Scientist: The target is a matrixin family metalloprotease from Bacteroidota, possibly just one domain of it: MLPIRNILRSIRLFGYILLAASFVCGCARNADHITTIALQPYGSFDRKTANEIAEVLTHTYKARCVILKKKSLPQEAFINVKTPRYRADELLRILHDDKPDSIDYILGLTDSDISTTKRDSEGNIKEPAEKYTDWGVFGLGYRPGVSCVVSSFRLKEPRNRFYDRIFKVCIHEIGHNLGLDHCDNEGCVMADAAESIKTVDRVSSHLCVACRSKIHL

The starting design is a 65-residue minibinder: MKLYIFRYYDRETGRYYYRLYEDDGDYIVFYPFYLVTPRPLSRREVLEILRRRIEEEKRRRRRRR

In silico complex, binder last:
């Protein structure tokens, strides 16, 4: 009935911080660029979920968020070696190449499964190659860069954890775009959580003080 | 283009929170701007303040092009 109330409770904690910033922003003509983050929904990605992700990113990053008209997943990213998936690496490149200059960062949103190739520090496929050539992920983002992608496919179960999970993954991938590395603070949303749902469930949905400082939040 | 106002009253602080988003049929745009007041404002008052802020941001963005 009131999903806005839950968002506004989170906003209330951030709202005290935002209130101070909002009154200062009245003189921002000379100084501050407001970051624009676009959300690119693919296929049947849920509209309500995209709206809620936009709300969360707007508040987390003090950004302008634009939800684009949905479009089909690009067939050139499709792969079916083990199971039908879309290559996250290809999605990142396509999003990067198609991003209008008026947008600073673009986040692809899909409910289809996505994968990447896991590599070692030398750039070789991790051993054993049959495991790591086509590795399922929650999301991927350039670090730094302008594009990232998040899939709901591996985040949906159980239903009562879905929103918490997808918000954290979206915040995390945008954080990489902005130049944040994985954080040593175990409670930070930038902690290395990409490989385990248990780790995603353990981290908070917040950037720690150090991470906020690095991107001048 | 349609403008939507979200209004929330926080009983703990006694303050009203307002924000806007835009929906032009093709795009939905969320802004990081909030208006916080100790008293309720009319729709007209909220639009006057928040739209001015949004138009300032739009002018700033056109200059960067």
């Amino acid at each position: 009935m009131l999903p806005i109330r839950n968002i506004l409770r989170s906003i209330r904690l951030f709202g005290y911080i935002l209130l101070a910033a909002s009154f200062v922003c009245g003189c921002a003509r000379n100084a501050d660029h407001i970051t624009t983050i676009a959300l690119q929904p693919y296929g049947s990605f849920d509209r309500k979920t995209a709206n809620e992700i936009a709300e969360v990113l707007t508040h987390t990053y003090k950004a302008r968020c634009v939800i684009l008209k949905k479009k089909s997943l690009p067939q050139e990213a499709f792969i079916n070696v083990k199971t039908p998936r879309y290559r996250a690496d290809e999605l990142l490149r396509i999003l990067h190449d198609d991003k209008p200059d008026s947008i600073d960062y673009i986040l692809g949103l899909t409910d289809s499964d996505i994968s990447t190739t896991k590599r070692d520090s030398e750039g070789n496929i991790k051993e054993p190659a049959e495991k790591y050539t086509d590795w399922g992920v929650f999301g991927l983002g350039y670090r730094p860069g302008v594009s990232c992608v998040v899939s709901s496919f591996r985040l949906k179960e159980p239903r009562n954890r879905f929103y918490d999970r997808i918000f954290k993954v979206c915040i995390h991938e945008i954080g990489h775009n902005l130049g944040l590395d994985h954080c040593d603070n175990e409670g930070c949303v930038m902690a290395d959580a990409a490989e385990s749902i248990k780790t995603v469930d353990r981290v908070s949905s917040h950037l720690c003080v150090a991470c906020r400082s690095k991107i001048h939040l | 283009m349609k403008l939507y106002i979200f209004r929330y009253y926080d009983r703990e602080t006694g303050r009203y929170y307002y924000r806007l988003y835009e929906d032009d049929g093709d795009y939905i745009v969320f802004y990081p701007f909030y208006l916080v007041t100790p008293r309720p404002l009319s729709r007209r008052e909220v639009l006057e303040i928040l739209r001015r802020r949004i138009e300032e941001e739009k002018r700033r963005r056109r200059r960067r092009r």

How does it sit?

Colleague: Its third strand pairs with a target strand, through backbone hydrogen bonds from binder I28 and F30 to target I67 and C65. Binder R19 forms a salt bridge with E55 on a neighbouring target helix, and the binder's helix reaches target D32, H33 and I34. All structures and effects here are computed by prediction, with nothing measured.

Scientist: Take Y17->R, on the binder's second strand, where tyrosine grazes target L19. Is the mutant predicted to hold on as well as the start?

Colleague: No, it holds less well in the prediction. It has no reliable placement, and losing so faint a contact hardly explains why.

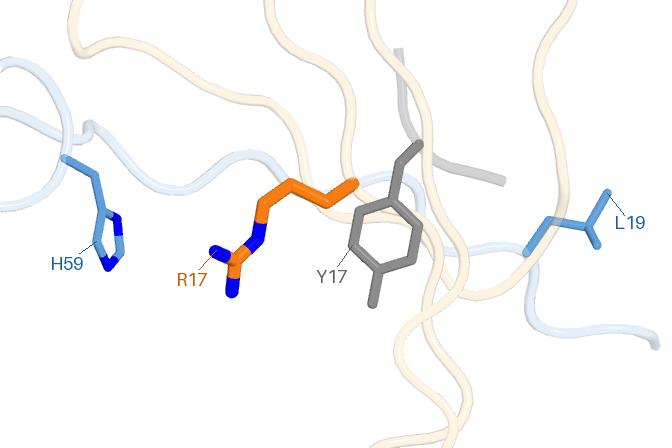
Y17->R near target L19 and H59, with the old side chain gray, the new one orange and target residues blue. Each close-up shows one of several predicted models, with close polar atoms joined by dashes; the text follows the consensus of the predictions, so the two can differ.

Scientist: Binder P32, in a loop, rests against target I34, K62 and A63. Is P32->Y bad news for binding?

Colleague: Yes, predicted binding suffers badly, and the docking becomes uncertain. Proline restricts the backbone, so it may hold this loop in a shape that fits.

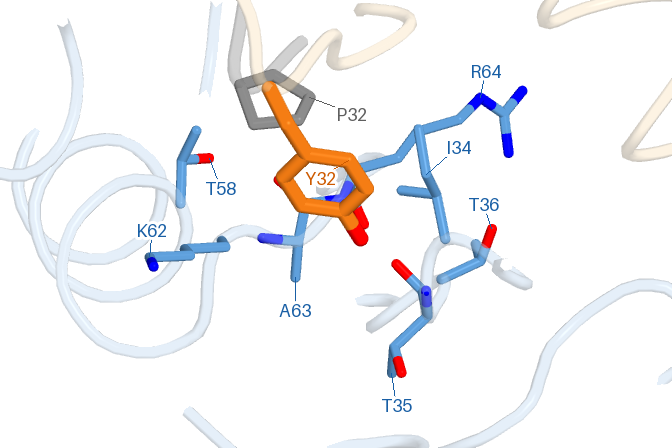
P32->Y overlaid on the earlier pose, near target I34, K62 and A63.

Scientist: Binder Y27, just before the third strand, lies against target V66 and L68. How does Y27->E compare?

Colleague: It is predicted to bind more tightly and becomes the incumbent, our best design so far. Glutamate keeps those contacts, while the binder shifts and its R64 gains a hydrogen bond to the target D32 backbone. The ring seems dispensable, and an acid may suit the nearby target K69, though no salt bridge appears.

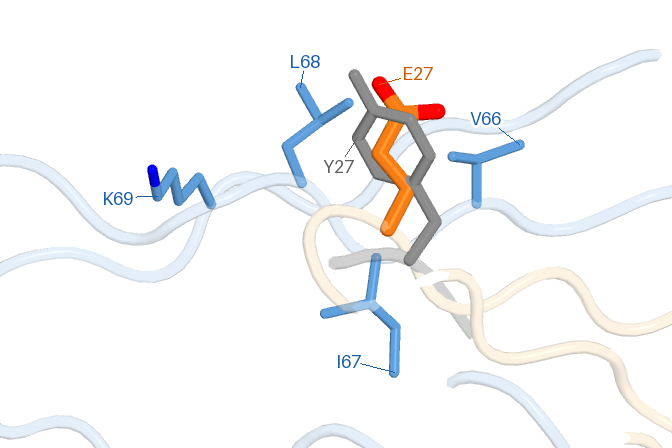
Y27->E beside target V66, I67, L68 and K69.

Scientist: In this incumbent, binder Y17 has no lasting target contact. Does Y17->W compromise binding?

Colleague: No, it roughly matches in the prediction, so the incumbent stays. The pose moves, but tryptophan finds no steady partner either, which probably explains the tie.

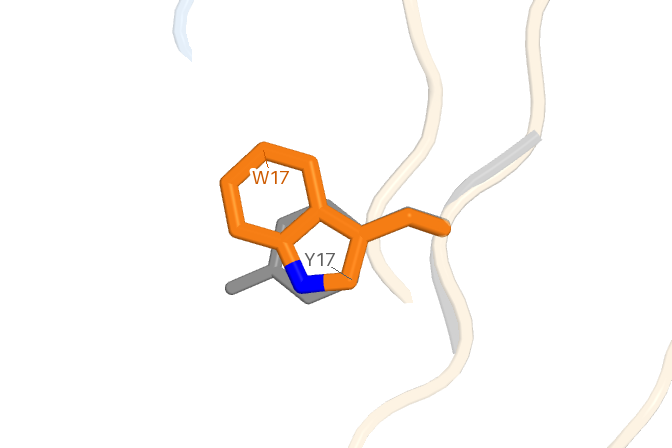
Y17->W with the old binder overlaid on the new pose and no target residue close enough to draw.

Scientist: Binder V29, on the third strand, touches target R64 and V66. Does V29->L hold on as well?

Colleague: No, its modelled grip is far weaker, with no dependable pose. Valine branches close to the backbone and favors strands; the longer leucine may fit poorly where the chains pair.

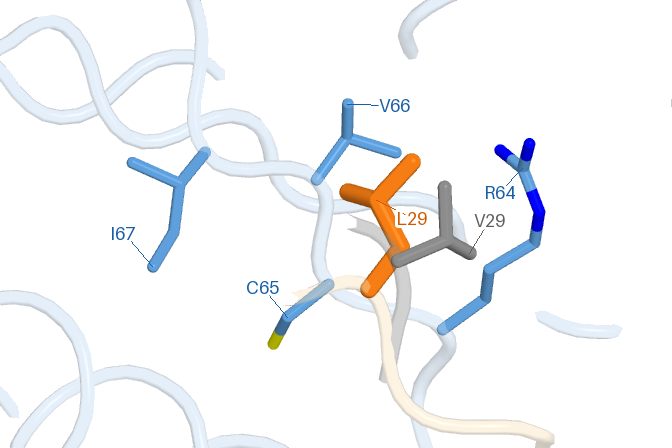
V29->L overlaid on the earlier pose, near target R64 and V66.

Scientist: Now Y17->R + F30->Y. Binder Y17 is free of the target, while F30 nestles against target N51, A54, E55 and I67. Bad news?

Colleague: Yes, predicted binding drops sharply. R17 finds no steady partner. Y30 keeps the backbone pairing and hydrogen-bonds to target N51, but leaves I67, and the shifted binder loses its bond to target D32. The hydroxyl may displace the ring, though this pair cannot separate the mutations.

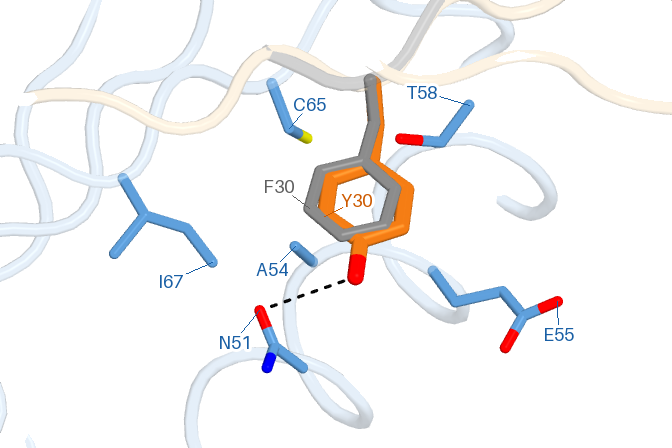
F30->Y near target N51, A54, E55 and I67, with the old binder overlaid on the new pose.

Scientist: How does P32->L compare, replacing the proline against target I34, K62 and A63?

Colleague: It is expected to bind far more weakly, and no clear pose emerges. A nonpolar side chain is apparently not enough; proline's compact, rigid shape may be what counts.

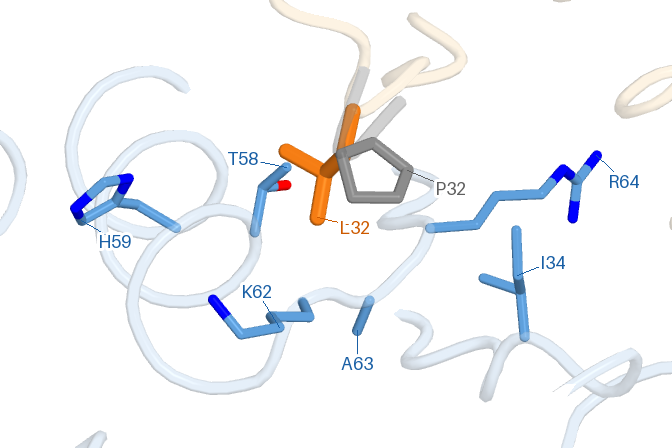
P32->L overlaid on the earlier pose, near target I34, K62 and A63.

Scientist: The binder's loop residue Y31 leans on target R64. Does Y31->F compromise binding?

Colleague: Yes, severely in the prediction, leaving the placement unresolved. Only a hydroxyl is removed, and it has no evident hydrogen bond to the target, so the contacts don't explain this.

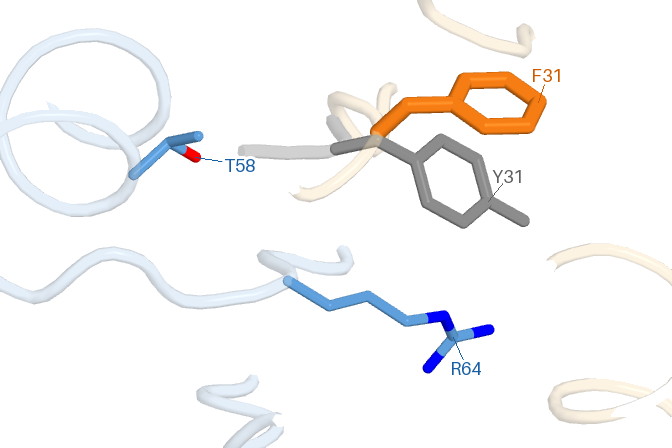
Y31->F overlaid on the earlier pose, near target T58 and R64.

Scientist: R61, on the binder's helix, hydrogen-bonds to target T36 and the S102 backbone, and lies against target R64 despite their like charges. Does R61->N hold on as well?

Colleague: No, it is predicted to hold far less well. Asparagine merely brushes target R64 and is probably too short to make those hydrogen bonds.

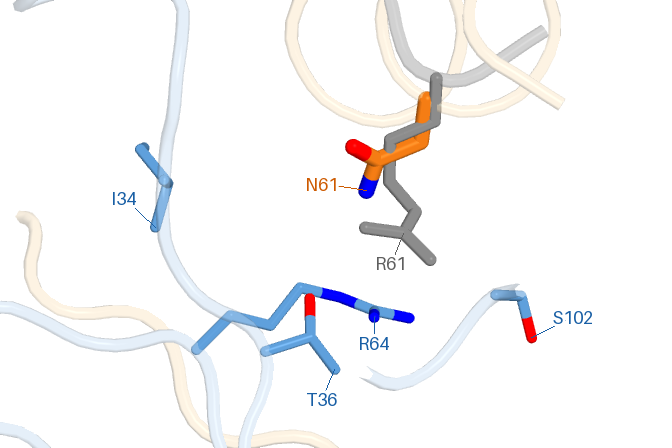
R61->N near target I34, T36, R64 and S102.

Scientist: Is R61->Y bad news, with a ring replacing the arginine that reaches target T36 and S102?

Colleague: Yes, computed binding falls a long way, with no trustworthy pose. Tyrosine is large, but its stiff ring probably cannot mimic arginine's flexible reach and hydrogen-bonding tip.

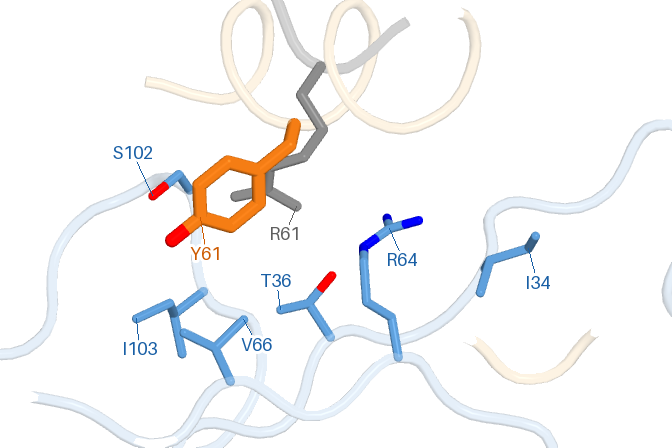
R61->Y near target T36, R64 and S102.

Scientist: R60, on the same helix, touches target D32 in the incumbent. How does R60->W compare?

Colleague: Predicted binding is weaker. Tryptophan settles against target H33 instead, and the binder shifts, losing the bond from its R64 to target D32. The bulky ring may push the helix off this polar loop.

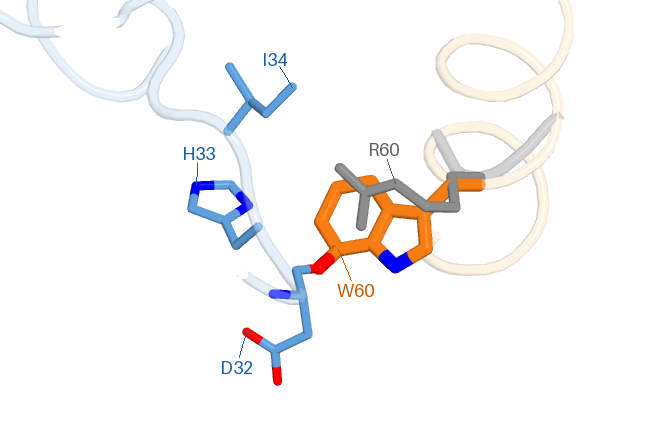
R60->W beside target D32, H33 and I34.

Scientist: Consider F6->N + P32->H. Binder F6, on the first strand, skims target L8 and E55, and P32 meets I34, K62 and A63. Does the pair compromise binding?

Colleague: Yes, it is predicted to. N6 hydrogen-bonds to target E55, and H32 touches I34, A63 and R64. In the shifted pose, binder E57 gains a salt bridge with target R64, but binder R60 brings positive charge near it too. Binder Y31 leaves target R64, and F33 and E57 leave I34. A disturbed loop is plausible, but neither mutation is isolated.

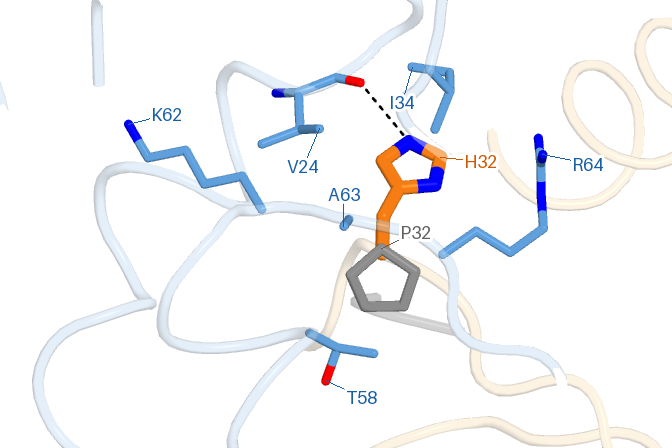
P32->H near target I34, K62, A63 and R64.

Scientist: R61->E reverses the charge beside target R64, at the position bonded to T36 and S102. Does it hold on as well?

Colleague: No, its modelled hold is weaker. Glutamate only grazes target H33, I34 and T36. The binder moves, and its R64 trades the bond to target D32 for a salt bridge with D104. Arginine's hydrogen bonds seem to outweigh any repulsion.

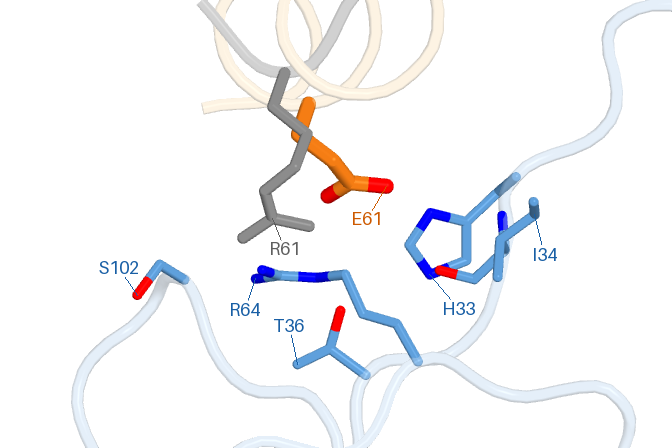
R61->E near target H33, I34, T36, R64 and S102.

Scientist: What about D10->P + F30->L? Binder D10, on the first strand, has no steady contact, while F30 sits among target N51, A54, E55 and I67. Bad news?

Colleague: Yes, predicted binding suffers. P10 stays clear of the target. L30 keeps the backbone bond but touches only target E55 and T58. As the pose shifts, binder Y21 and D26 gain hydrogen bonds to target E55 and K69, and the D32 bond disappears. Leucine may underfill the site, or proline may distort its strand.

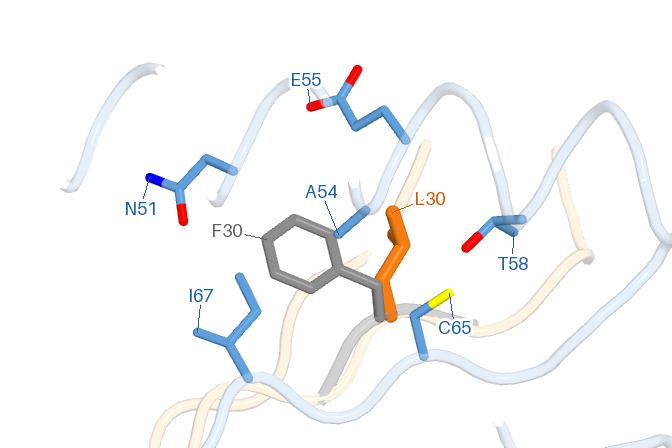
F30->L near target N51, A54, E55, T58 and I67.

Scientist: Next is Y17->R + I54->L. Neither binder Y17 nor I54, on the helix, steadily touches the target. How does it compare?

Colleague: It is predicted to bind more tightly and becomes the incumbent. R17 forms a salt bridge with target E55 and hydrogen-bonds to H59, while L54 stays off the interface. The shifted binder adds contacts from F6 to target E52 and from R19 to T58 and H59, giving up Y31's contact with R64 and P32's with K62 and A63. Arginine suits this acidic helix face, but Y17->R alone weakened the starting design's prediction, so it may need E27, L54 or both.

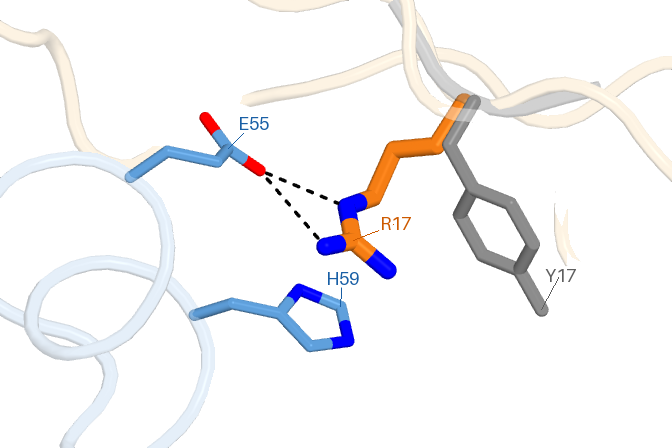
Y17->R beside target E55 and H59, with the old binder overlaid on the new pose.

Scientist: On that incumbent, take I5->V + F30->Y. Binder I5, on the first strand, has no lasting contact; F30 lies against target N51, A54, E55 and I67. Does this compromise binding?

Colleague: Yes, heavily in the prediction, and no convincing pose remains. F30->Y is again a suspect, though I5->V could disturb the binder's own packing.

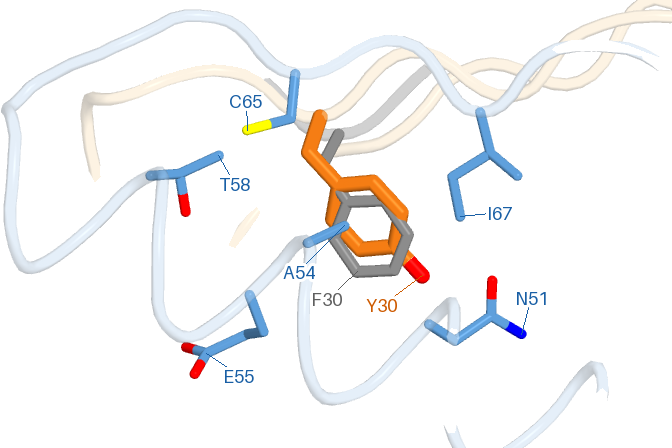
F30->Y near target N51, A54, E55 and I67.

Scientist: Binder Y8, also on the first strand, has no steady partner. Does Y8->K hold on as well?

Colleague: Yes, about as well by prediction, and the incumbent stays. Lysine just skims target E55, V56 and F167, probably too lightly to matter.

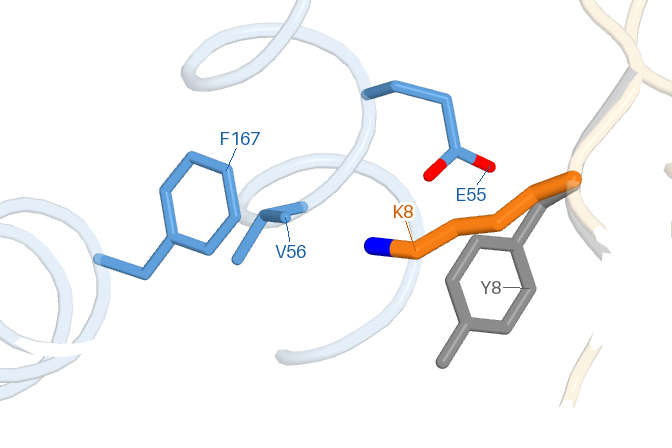
Y8->K near target E55, V56 and F167.

Scientist: Is F30->Y alone bad news, at that site between target N51, A54, E55 and I67?

Colleague: Yes, predicted binding falls steeply and the pose becomes unreliable. Here the hydroxyl alone is responsible, probably because the ring's tip needs nonpolar contact with target I67.

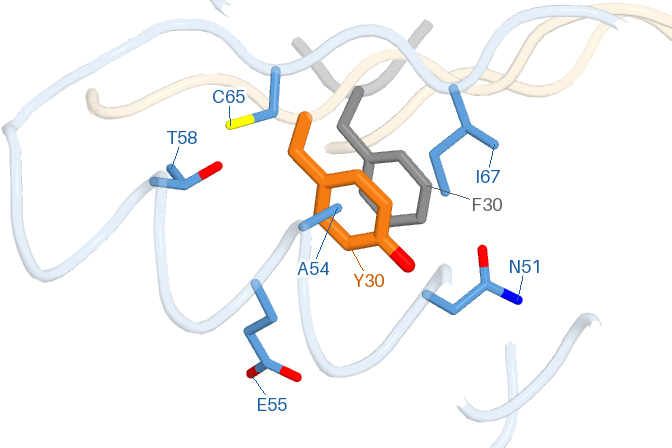
F30->Y near target N51, A54, E55, C65 and I67.

Scientist: Which design comes out best overall?

Colleague: The one carrying Y17->R + Y27->E + I54->L, predicted to bind far better than the start, with a confidently modelled interface: MKLYIFRYYDRETGRYRYRLYEDDGDEIVFYPFYLVTPRPLSRREVLEILRRRLEEEKRRRRRRR

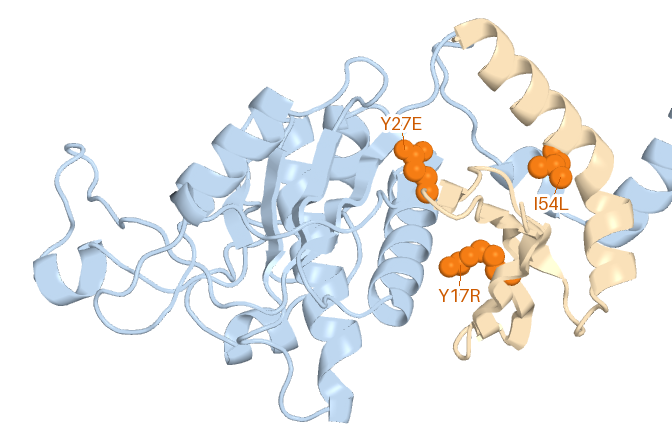
The final complex, with the target pale blue, the binder pale orange and side chains that differ from the start as orange spheres.

Scientist: So what does this target want from a binder?

Colleague: The predictions favor a strand paired with its own, with binder D26, I28 and F30 bonded to the backbone of target K69, I67 and C65. Along that edge they prefer glutamate over tyrosine at 27, valine at 29 and phenylalanine at 30, followed by tyrosine at 31 and proline at 32.

Against the target helix, they favor binder arginines at 17 and 19 reaching E55 and H59, although R17 appears useful only alongside E27 and L54. On the binder's helix, E57 pairs with target R64, and arginine does better than the tested replacements at 60 and 61, though R61's hydrogen bonds are absent from the final pose.

They disfavor a hydroxyl on binder F30, removing Y31's hydroxyl, leucine at 29, larger residues in place of P32 and tryptophan at 60.